Side-chain changes in an antibody Fv modelled against a short-chain dehydrogenase

The surface covered by the binder is mostly the face of a helix, where charged side chains alternate with small hydrophobic patches, together with the edge of a neighbouring strand. It belongs to a short-chain dehydrogenase from Hypocreales, possibly one domain of a larger protein. All structures and binding outcomes here are computed predictions, with no affinity measurements behind them.

Target sequence: MPGISPIVLILGAGPKVGLPTAKAFASRGYKVAVAARSLNEADSTDSQLNIKSDFANPDDVVNAFVKVKRELGIPSVVIYNGMS

Starting Fv: VH: QVQLKQSGPGLVQPGGSLSITCTVSGFSHTSYKDHWVRQSPGKGLEWLGVISSNGSTTYNTPFTSRLSINKDNSKSQVFFKMNSLQSNDTAIYYCARAEARLQRSFTYWGQGTLVTVSA VL: DIQMTQSPVILSVSPGERVSFSCRASQSVYSLLHWYQQRTNGSPRLLIKYASSLQSGIPSRFSGSGSGTDFTLSINSVESEDIADYYCQQDYSDTLTFGAGTKLELK

A model of the two together, with the target as the first chain:
């Protein structure tokens, strides 16, 4: 059976919700992408992709999906964690 | 402070190979992608490809058979090689970086390397 | 590949005039569109990111607008240092593509 790592994209990740959620999915074998305003993209690792995003701009959502698809693949889970 | 410095201009005979070194300085030691773009009279600005910090590459389709991008992270150097050059490959070749790893809005450009393929 | 069509090929204006550059994509690129300036013998210089976000260090006389397929770069009062070629670049598809450019010259 071919191995397929599932992919989660977390939109709007704060330290109280987004980081714990990212860790929970990573512990279940997910590749994780997190998109939020305060992220440092330089802190990205092979197991967690950080995308600096401001969802007051709706096209930042499109940009996040395009980046995740390019780097990891199509996410099977998307979590939207708040509004602009 | 941030600089991308390219090796000097080249004269290449038809069928020959092109090699350019891009040396990067002034960046924090974070994960960046190194892009290559050329500018020719016939086709204008063309994106050629990209190498990630881990060595993974993506090449623009017309160049996949003759383009090779490599890097040495310890020396902050990126190596661009293209084979089988013809006259329409005469162009200015640039290395470029964005502000962040996943962006493709190029804030930083090398000075360009003029490559002339003699007739 | 997404084709980027810039018009006109050449803009001739007097100092102090307002000028606009047009860029059209062959399909929607949303707002994933960047603008560059290139002076003679220089490398491209990023002006506008994501259709309308002014890059740090770029004078406020530059602005960008549009989304989808139709985009505009504007200079509200042209200065002599603005003599250059101007390029749009889409950032939506896997393969980046650029427009052929518009040359700005002074009358």
């Amino acid at each position: 059976m071919p191995g397929i790592s599932p992919i989660v994209l977390i939109l709007g990740a704060g330290p109280k919700v987004g980081l714990p959620t990212a860790k929970a999915f990573a512990s279940r074998g997910y590749k994780v992408a997190v998109a939020a305003r305060s992220l440092n993209e330089a802190d990205s690792t092979d197991s967690q992709l950080n995308i600096k995003s401001d969802f007051a701009n709706p096209d930042d959502v499109v940009n996040a999906f395009v980046k995740v698809k390019r780097e990891l693949g199509i996410p099977s889970v998307v979590i939207y964690n708040g509004m602009s | 402070q941030v600089q991308l410095k390219q090796s000097g201009p080249g004269l290449v005979q038809p069928g020959g190979s092109l090699s350019i070194t891009c040396t990067v300085s002034g960046f924090s030691h974070t994960s960046y992608k190194d892009h290559w773009v050329r500018q020719s009279p016939g086709k204008g600005l063309e994106w050629l490809g990209v190498i990630s910090s881990n060595g993974s590459t993506t090449y623009n389709t017309p160049f996949t058979s003759r383009l090779s991008i490599n890097k040495d992270n310890s020396k902050s150097q990126v190596f661009f090689k293209m084979n089988s050059l013809q006259s329409n490959d005469t162009a200015i070749y640039y290395c470029a970086r964005a502000e962040a790893r996943l962006q493709r809005s190029f804030t930083y450009w090398g000075q360009g390397t003029l490559v002339t393929v003699s007739a | 590949d997404i084709q980027m069509t810039q018009s006109p090929v050449i803009l001739s204006v007097s100092p102090g005039e307002r000028v606009s550059f047009s860029c059209r994509a062959s399909q929607s690129v949303y707002s994933l569109l960047h603008w560059y300036q290139q002076r003679t013998n220089g490398s491209p210089r990023l002006l506008i990111k994501y259709a309308s976000s002014l890059q740090s260090g770029i004078p406020s006389r530059f602005s960008g607008s549009g989304s989808g397929t139709d985009f505009t770069l504007s200079i509200n009062s042209v200065e002599s240092e603005d003599i250059a070629d101007y390029y749009c670049q889409q950032d939506y598809s896997d393969t980046l593509t650029f427009g052929a450019g518009t040359k700005l010259e002074l009358k």

Binder residues carry the prefix HC (heavy chain) or LC (light chain), and unprefixed residues belong to the target. Numbering is sequential along each chain and follows no antibody scheme. Each mutant is built on, and compared with, the best design so far, called the template.

In the starting model, LC S31 hydrogen-bonds to D59, while LC Y30, LC L32 and LC Y92 rest against V62, N63 and V66, respectively. HC L102 lies against L49, K67 and E71, HC K33 forms a salt bridge with E71, and HC R104 sits beside the like-charged R70.

1. With LC Y92W and LC S93P, the binder is predicted to grip the target worse. In the template, these CDR-L3 positions lie against V66 and graze R70, respectively. The mutant cannot be placed reliably on the target, so its contacts are unknown. Either the larger ring or proline's backbone constraint could be responsible, and the pair is dropped.

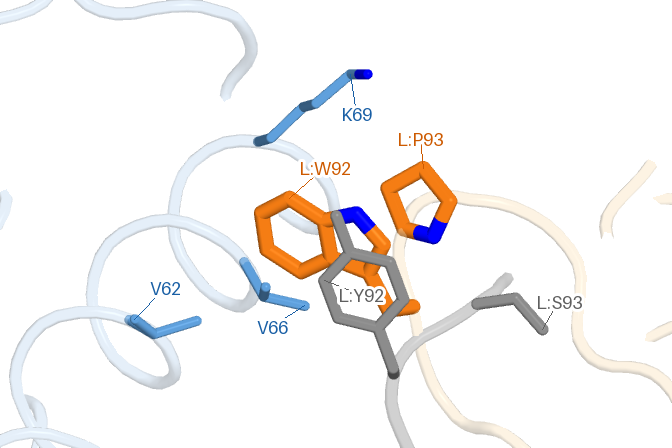
LC Y92W and LC S93P near V62, V66 and K69, with old side chains in gray, new ones in orange and target residues in blue. Here and below, any dashes link polar atoms that lie close in one sampled model; some don't hold up in repeat predictions, and the text doesn't count them.

2. According to the prediction, LC D91E makes the binder better at holding the target. The CDR-L3 aspartate only brushes R70, whereas glutamate forms salt bridges with K67 and R70 and a backbone hydrogen bond to R70. The extra methylene probably brings the carboxylate within reach of this basic patch. Elsewhere, LC Y50 gains a hydrogen bond to K67, LC S67 gains one to D59, and LC Y30 settles against D59. This mutant becomes the template.

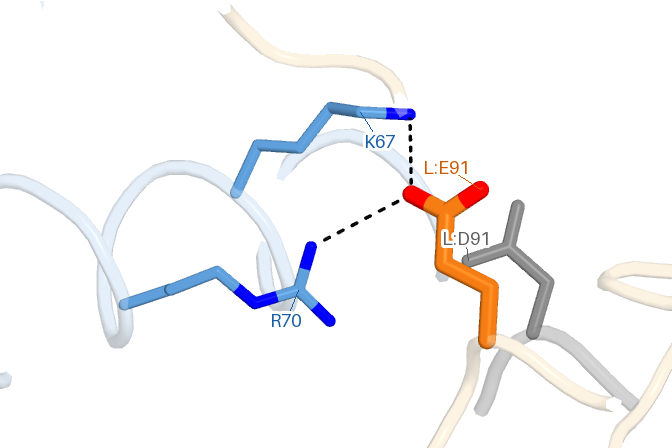
LC D91E beside K67 and R70.

3. The sequence containing HC L102Y and LC E91Y is predicted to bind much more loosely. The template's CDR-H3 leucine contacts K67 and E71, and its glutamate pairs with K67 and R70. No dependable pose emerges for the mutant. Removing the acid is a plausible cause, although the tyrosine in CDR-H3 may also fit poorly. Neither change is kept.

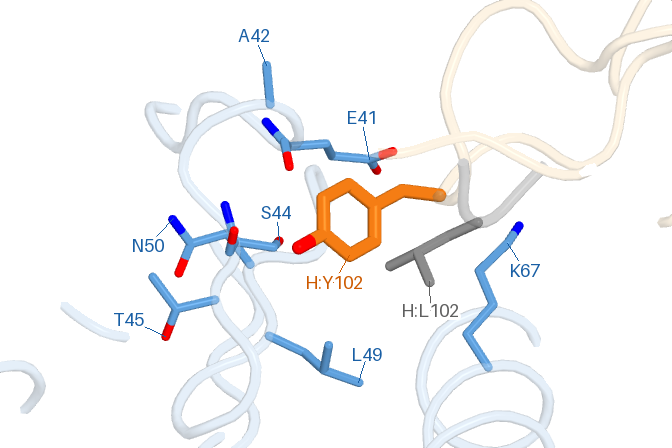
HC L102Y, laid onto the earlier design's pose, near E41, A42, S44, T45, L49, N50 and K67.

4. The combination of HC A100V and LC L32I is expected to be beneficial for binding. In CDR-H3, alanine hardly reaches E41, while the larger valine fits against both E41 and A42. In CDR-L1, isoleucine keeps the leucine's contact with N63 but loses V66 in this model. HC N54 also gains a hydrogen bond to D46. Fuller packing by valine may help, but the effects cannot be separated. Both changes enter the template.

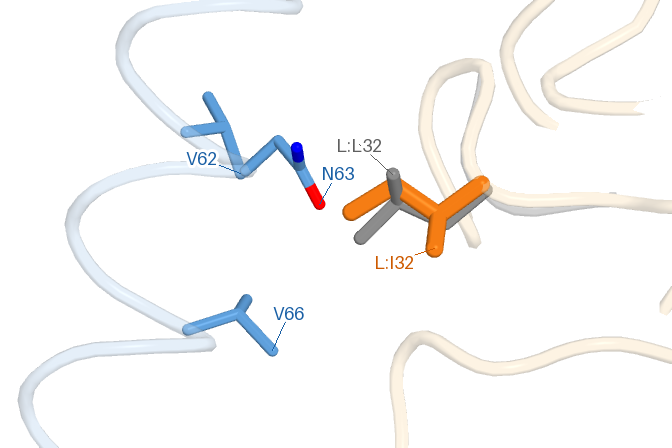
LC L32I beside V62, N63 and V66.

5. The expectation is that LC Y92W alone greatly weakens binding. Tyrosine covers V62 and V66 in the template, and with tryptophan the binding position becomes uncertain. The bulkier indole may not fit against these valines. This change could also account for the loss in mutant 1, though that does not clear the proline. The tyrosine stays.

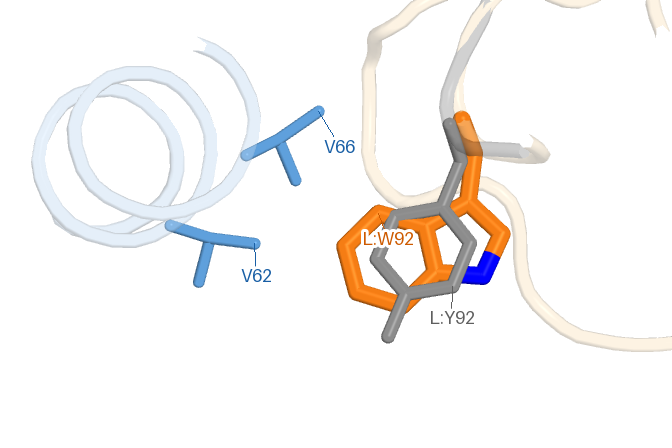
LC Y92W beside V62 and V66.

6. The model suggests that LC D94T lowers affinity. This CDR-L3 aspartate forms a salt bridge with R70, whereas threonine makes no lasting contact. Hydrogen bonds from LC Y50 to K67 and from the LC E91 backbone to R70 also disappear. R70 gains a backbone hydrogen bond with HC L102 and packing from LC E91, apparently without making up the loss. The template is unchanged.

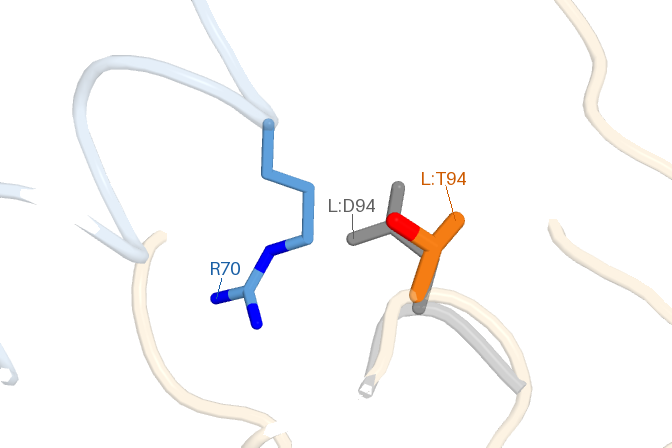
LC D94T near R70.

7. With HC L102H, the modelled binder grips the target better. Leucine offers only packing, against S44, L49, K67 and E71. Histidine keeps L49 and E71, lies against E41, and hydrogen-bonds to both E41 and the backbone of N50. HC R101 now contacts S44. A compact ring that can both pack and hydrogen-bond seems to suit this partly polar site. The histidine is carried forward.

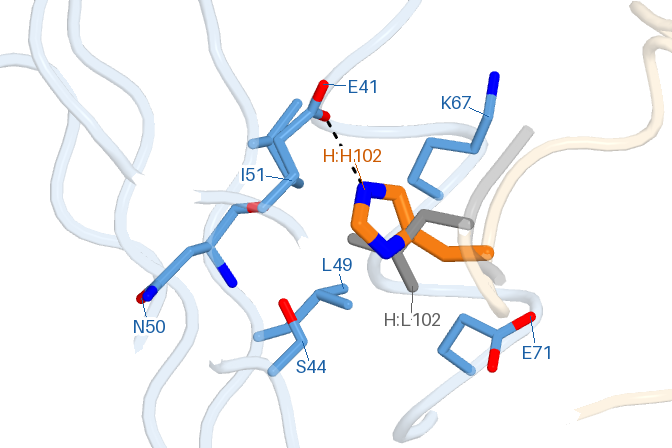
HC L102H among E41, S44, L49, N50, I51, K67 and E71.

8. According to the prediction, HC Q103D makes the binder no better or worse at holding the target. The CDR-H3 glutamine hydrogen-bonds to E41. Aspartate instead forms a salt bridge with K67, but puts a negative charge near E41. HC H102 gains contacts with K67 and R70, and LC E91 packs against R70, while LC D94 loses its salt bridge there. Gains and losses appear to cancel, and glutamine is retained.

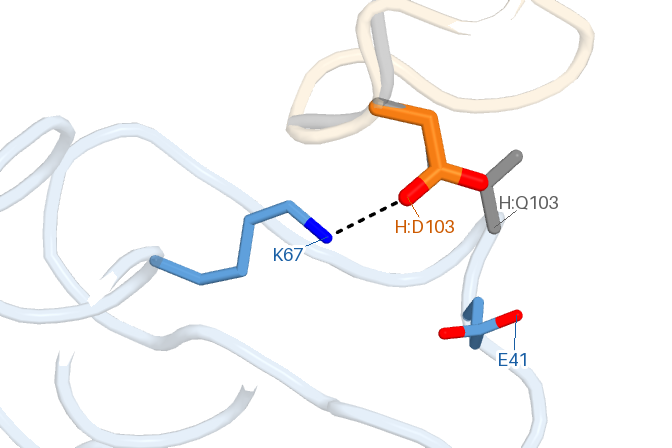
HC Q103D near E41 and K67.

9. The sequence containing HC S53G is predicted to bind about as tightly as the template. Neither serine nor glycine makes a persistent target contact from this CDR-H2 position, which probably explains the indifference. The change is not adopted.

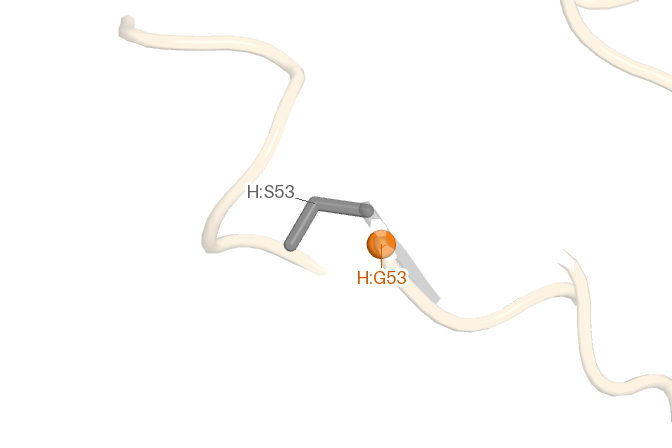
HC S53G, with no target residue close enough to be drawn.

10. HC N54G is expected to be roughly neutral for binding. The hydrogen bond this CDR-H2 asparagine makes in mutant 4 has faded to a glancing contact with D46 in the current template. Glycine gives up that contact at little apparent cost, and the template stands.

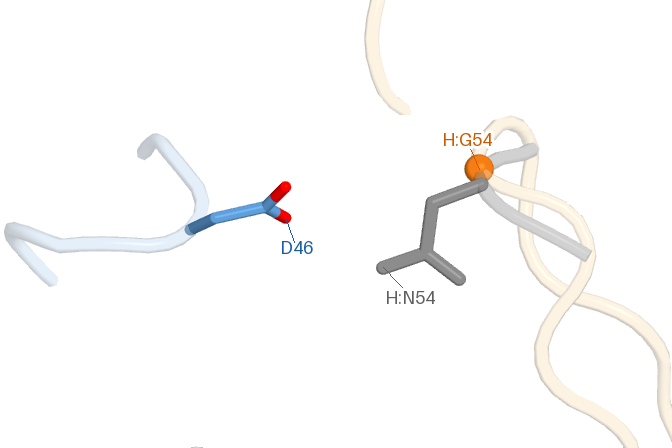
HC N54G near D46.

11. The expectation is that HC R104K weakens binding. At this CDR-H3 position, arginine and lysine both lie against R70 and place a positive charge close to it, so the contacts do not explain the difference. Arginine is kept.

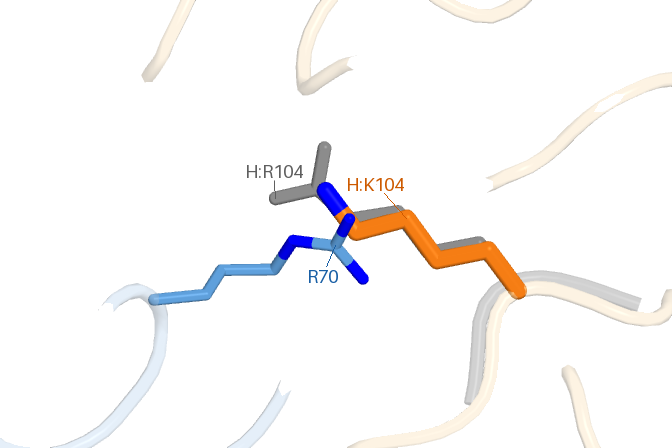
HC R104K beside R70.

12. The model suggests that LC Y30W with LC S31D leaves affinity far lower than before. In the template's CDR-L1, tyrosine covers D59 and V62, and serine hydrogen-bonds to D59 through side chain and backbone. The mutant yields no trustworthy pose. Aspartate could repel D59 and tryptophan could crowd the site, but neither is tested alone. Both are discarded.

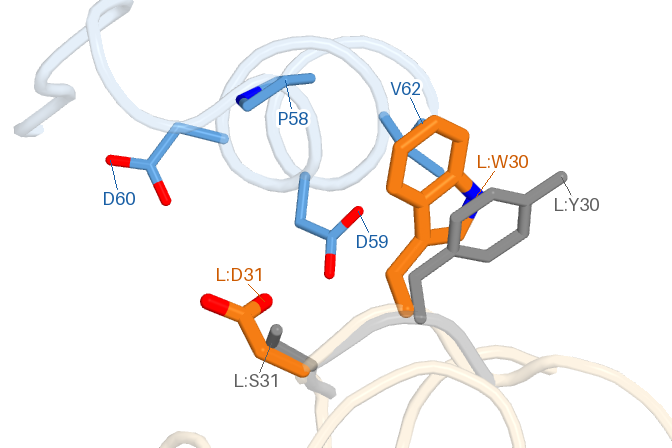
LC Y30W and LC S31D, laid onto the earlier design's pose, near P58, D59, D60 and V62.

13. With HC Q103N and LC Y30T, the binder is predicted to grip the target far worse. The shorter amide hydrogen-bonds to K67 in place of E41. Threonine still touches D59 and V62 and adds a hydrogen bond to N63. HC H102 and LC E91 gain contacts with R70, but LC S31 loses its backbone hydrogen bond to D59 and LC D94 its salt bridge with R70. Because mutant 8 tolerates a similar rearrangement around HC position 103, suspicion falls on the missing tyrosine ring, without proof. The pair is dropped.

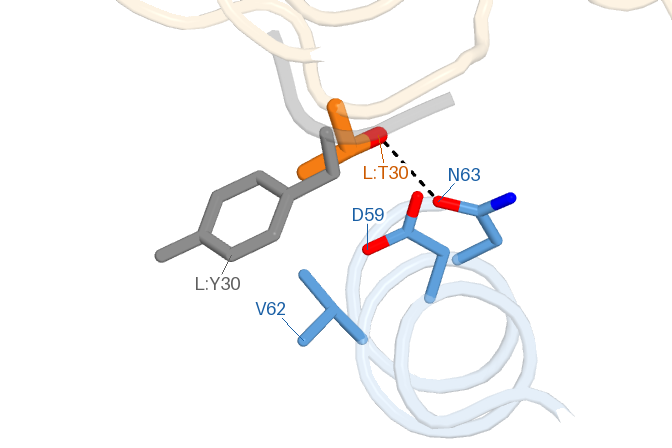
LC Y30T beside D59, V62 and N63.

14. According to the prediction, LC E91Q makes the binder much worse at holding the target. Glutamine is nearly the same size as glutamate but cannot form its salt bridges with K67 and R70, and no reliable pose is found. Together with mutant 2, this suggests that the position needs both charge and reach. Glutamate remains.

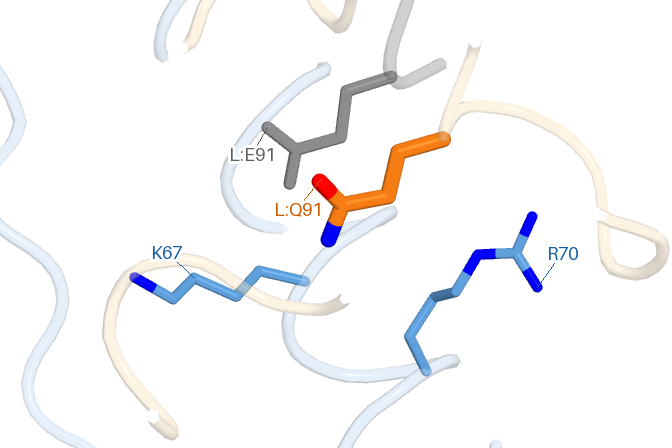
LC E91Q near K67 and R70.

15. The sequence containing HC R101W and LC D94Y is predicted to bind more loosely. The CDR-H3 arginine contacts S44, hydrogen-bonds to the T45 backbone and forms a salt bridge with D46. Tryptophan instead lies against S44, L49 and E71 and hydrogen-bonds to the S44 backbone. Tyrosine replaces the aspartate's salt bridge to R70 with packing. HC H102 loses its hydrogen bond to E41 while gaining contacts with I51 and R70, and LC E91 packs against R70. Trading charge pairs for aromatic surface seems unfavorable, though the share of each change is unknown. Neither is kept.

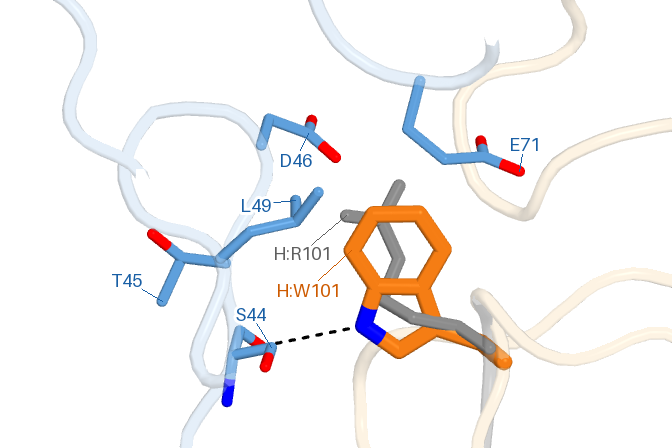
HC R101W among S44, T45, D46, L49 and E71.

16. The combination of HC V100I and LC Y30N is expected to be strongly detrimental to binding. Isoleucine keeps the valine's contacts with E41 and A42, whereas asparagine keeps the tyrosine's contact with V62 but loses D59. Also lost are the hydrogen bond from HC H102 to N50, the LC S31 backbone bond to D59 and the LC E91 salt bridge with K67. New contacts with K67 and R70 evidently fail to compensate. As in mutant 13, a smaller residue at LC position 30 may loosen CDR-L1, although isoleucine could contribute. The template is retained.

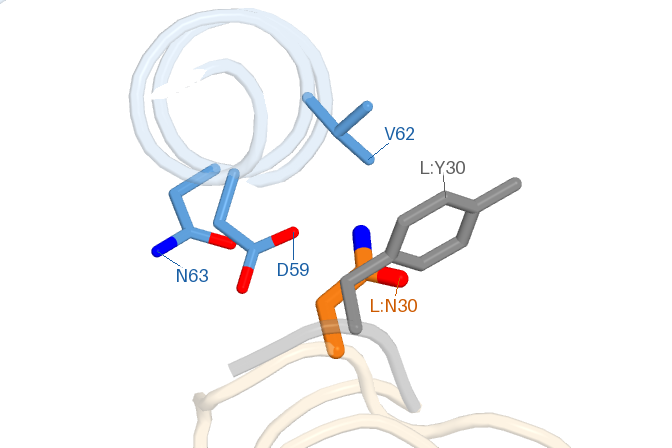
LC Y30N near D59, V62 and N63.

The best design overall is mutant 7, which carries HC A100V, HC L102H, LC L32I and LC D91E. It is predicted to bind far better than the starting Fv, and its interface is modelled with confidence.

Final Fv: VH: QVQLKQSGPGLVQPGGSLSITCTVSGFSHTSYKDHWVRQSPGKGLEWLGVISSNGSTTYNTPFTSRLSINKDNSKSQVFFKMNSLQSNDTAIYYCARAEVRHQRSFTYWGQGTLVTVSA VL: DIQMTQSPVILSVSPGERVSFSCRASQSVYSILHWYQQRTNGSPRLLIKYASSLQSGIPSRFSGSGSGTDFTLSINSVESEDIADYYCQQEYSDTLTFGAGTKLELK

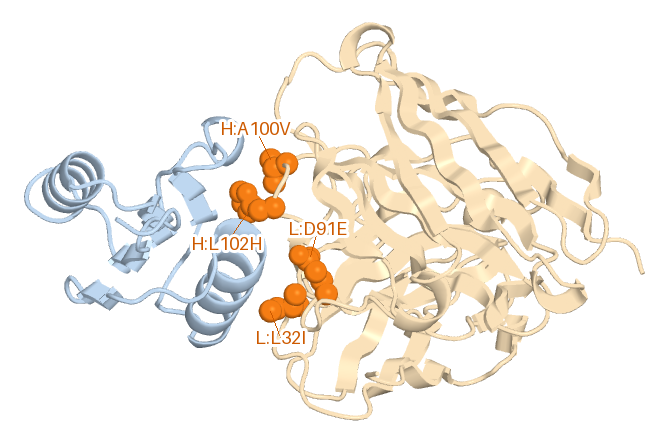
The final complex, with the target in pale blue, the binder in pale orange and side chains that differ from the start as orange spheres.

The predictions favor a binder that meets the basic patch at K67 and R70 with acids: a long-reaching glutamate at LC position 91, supported by aspartate at LC position 94. Along the rest of the helix, they favor tyrosines at LC positions 30 and 92 over V62 and V66, with LC S31 hydrogen-bonding to D59, LC I32 against N63 and V66, and HC K33 paired with E71. In CDR-H3, the preferred arrangement has HC V100 against E41 and A42, HC R101 paired with D46, and HC H102 combining packing with hydrogen bonds to E41 and N50. HC position 103 accepts glutamine or aspartate, and HC positions 53 and 54 each tolerate glycine.

The predictions argue against neutralizing either CDR-L3 acid, enlarging LC Y92 to tryptophan, or exchanging HC R104 for lysine. Replacing LC Y30 or HC R101, or putting an acid beside D59, also looks unfavorable, although that evidence comes only from paired changes.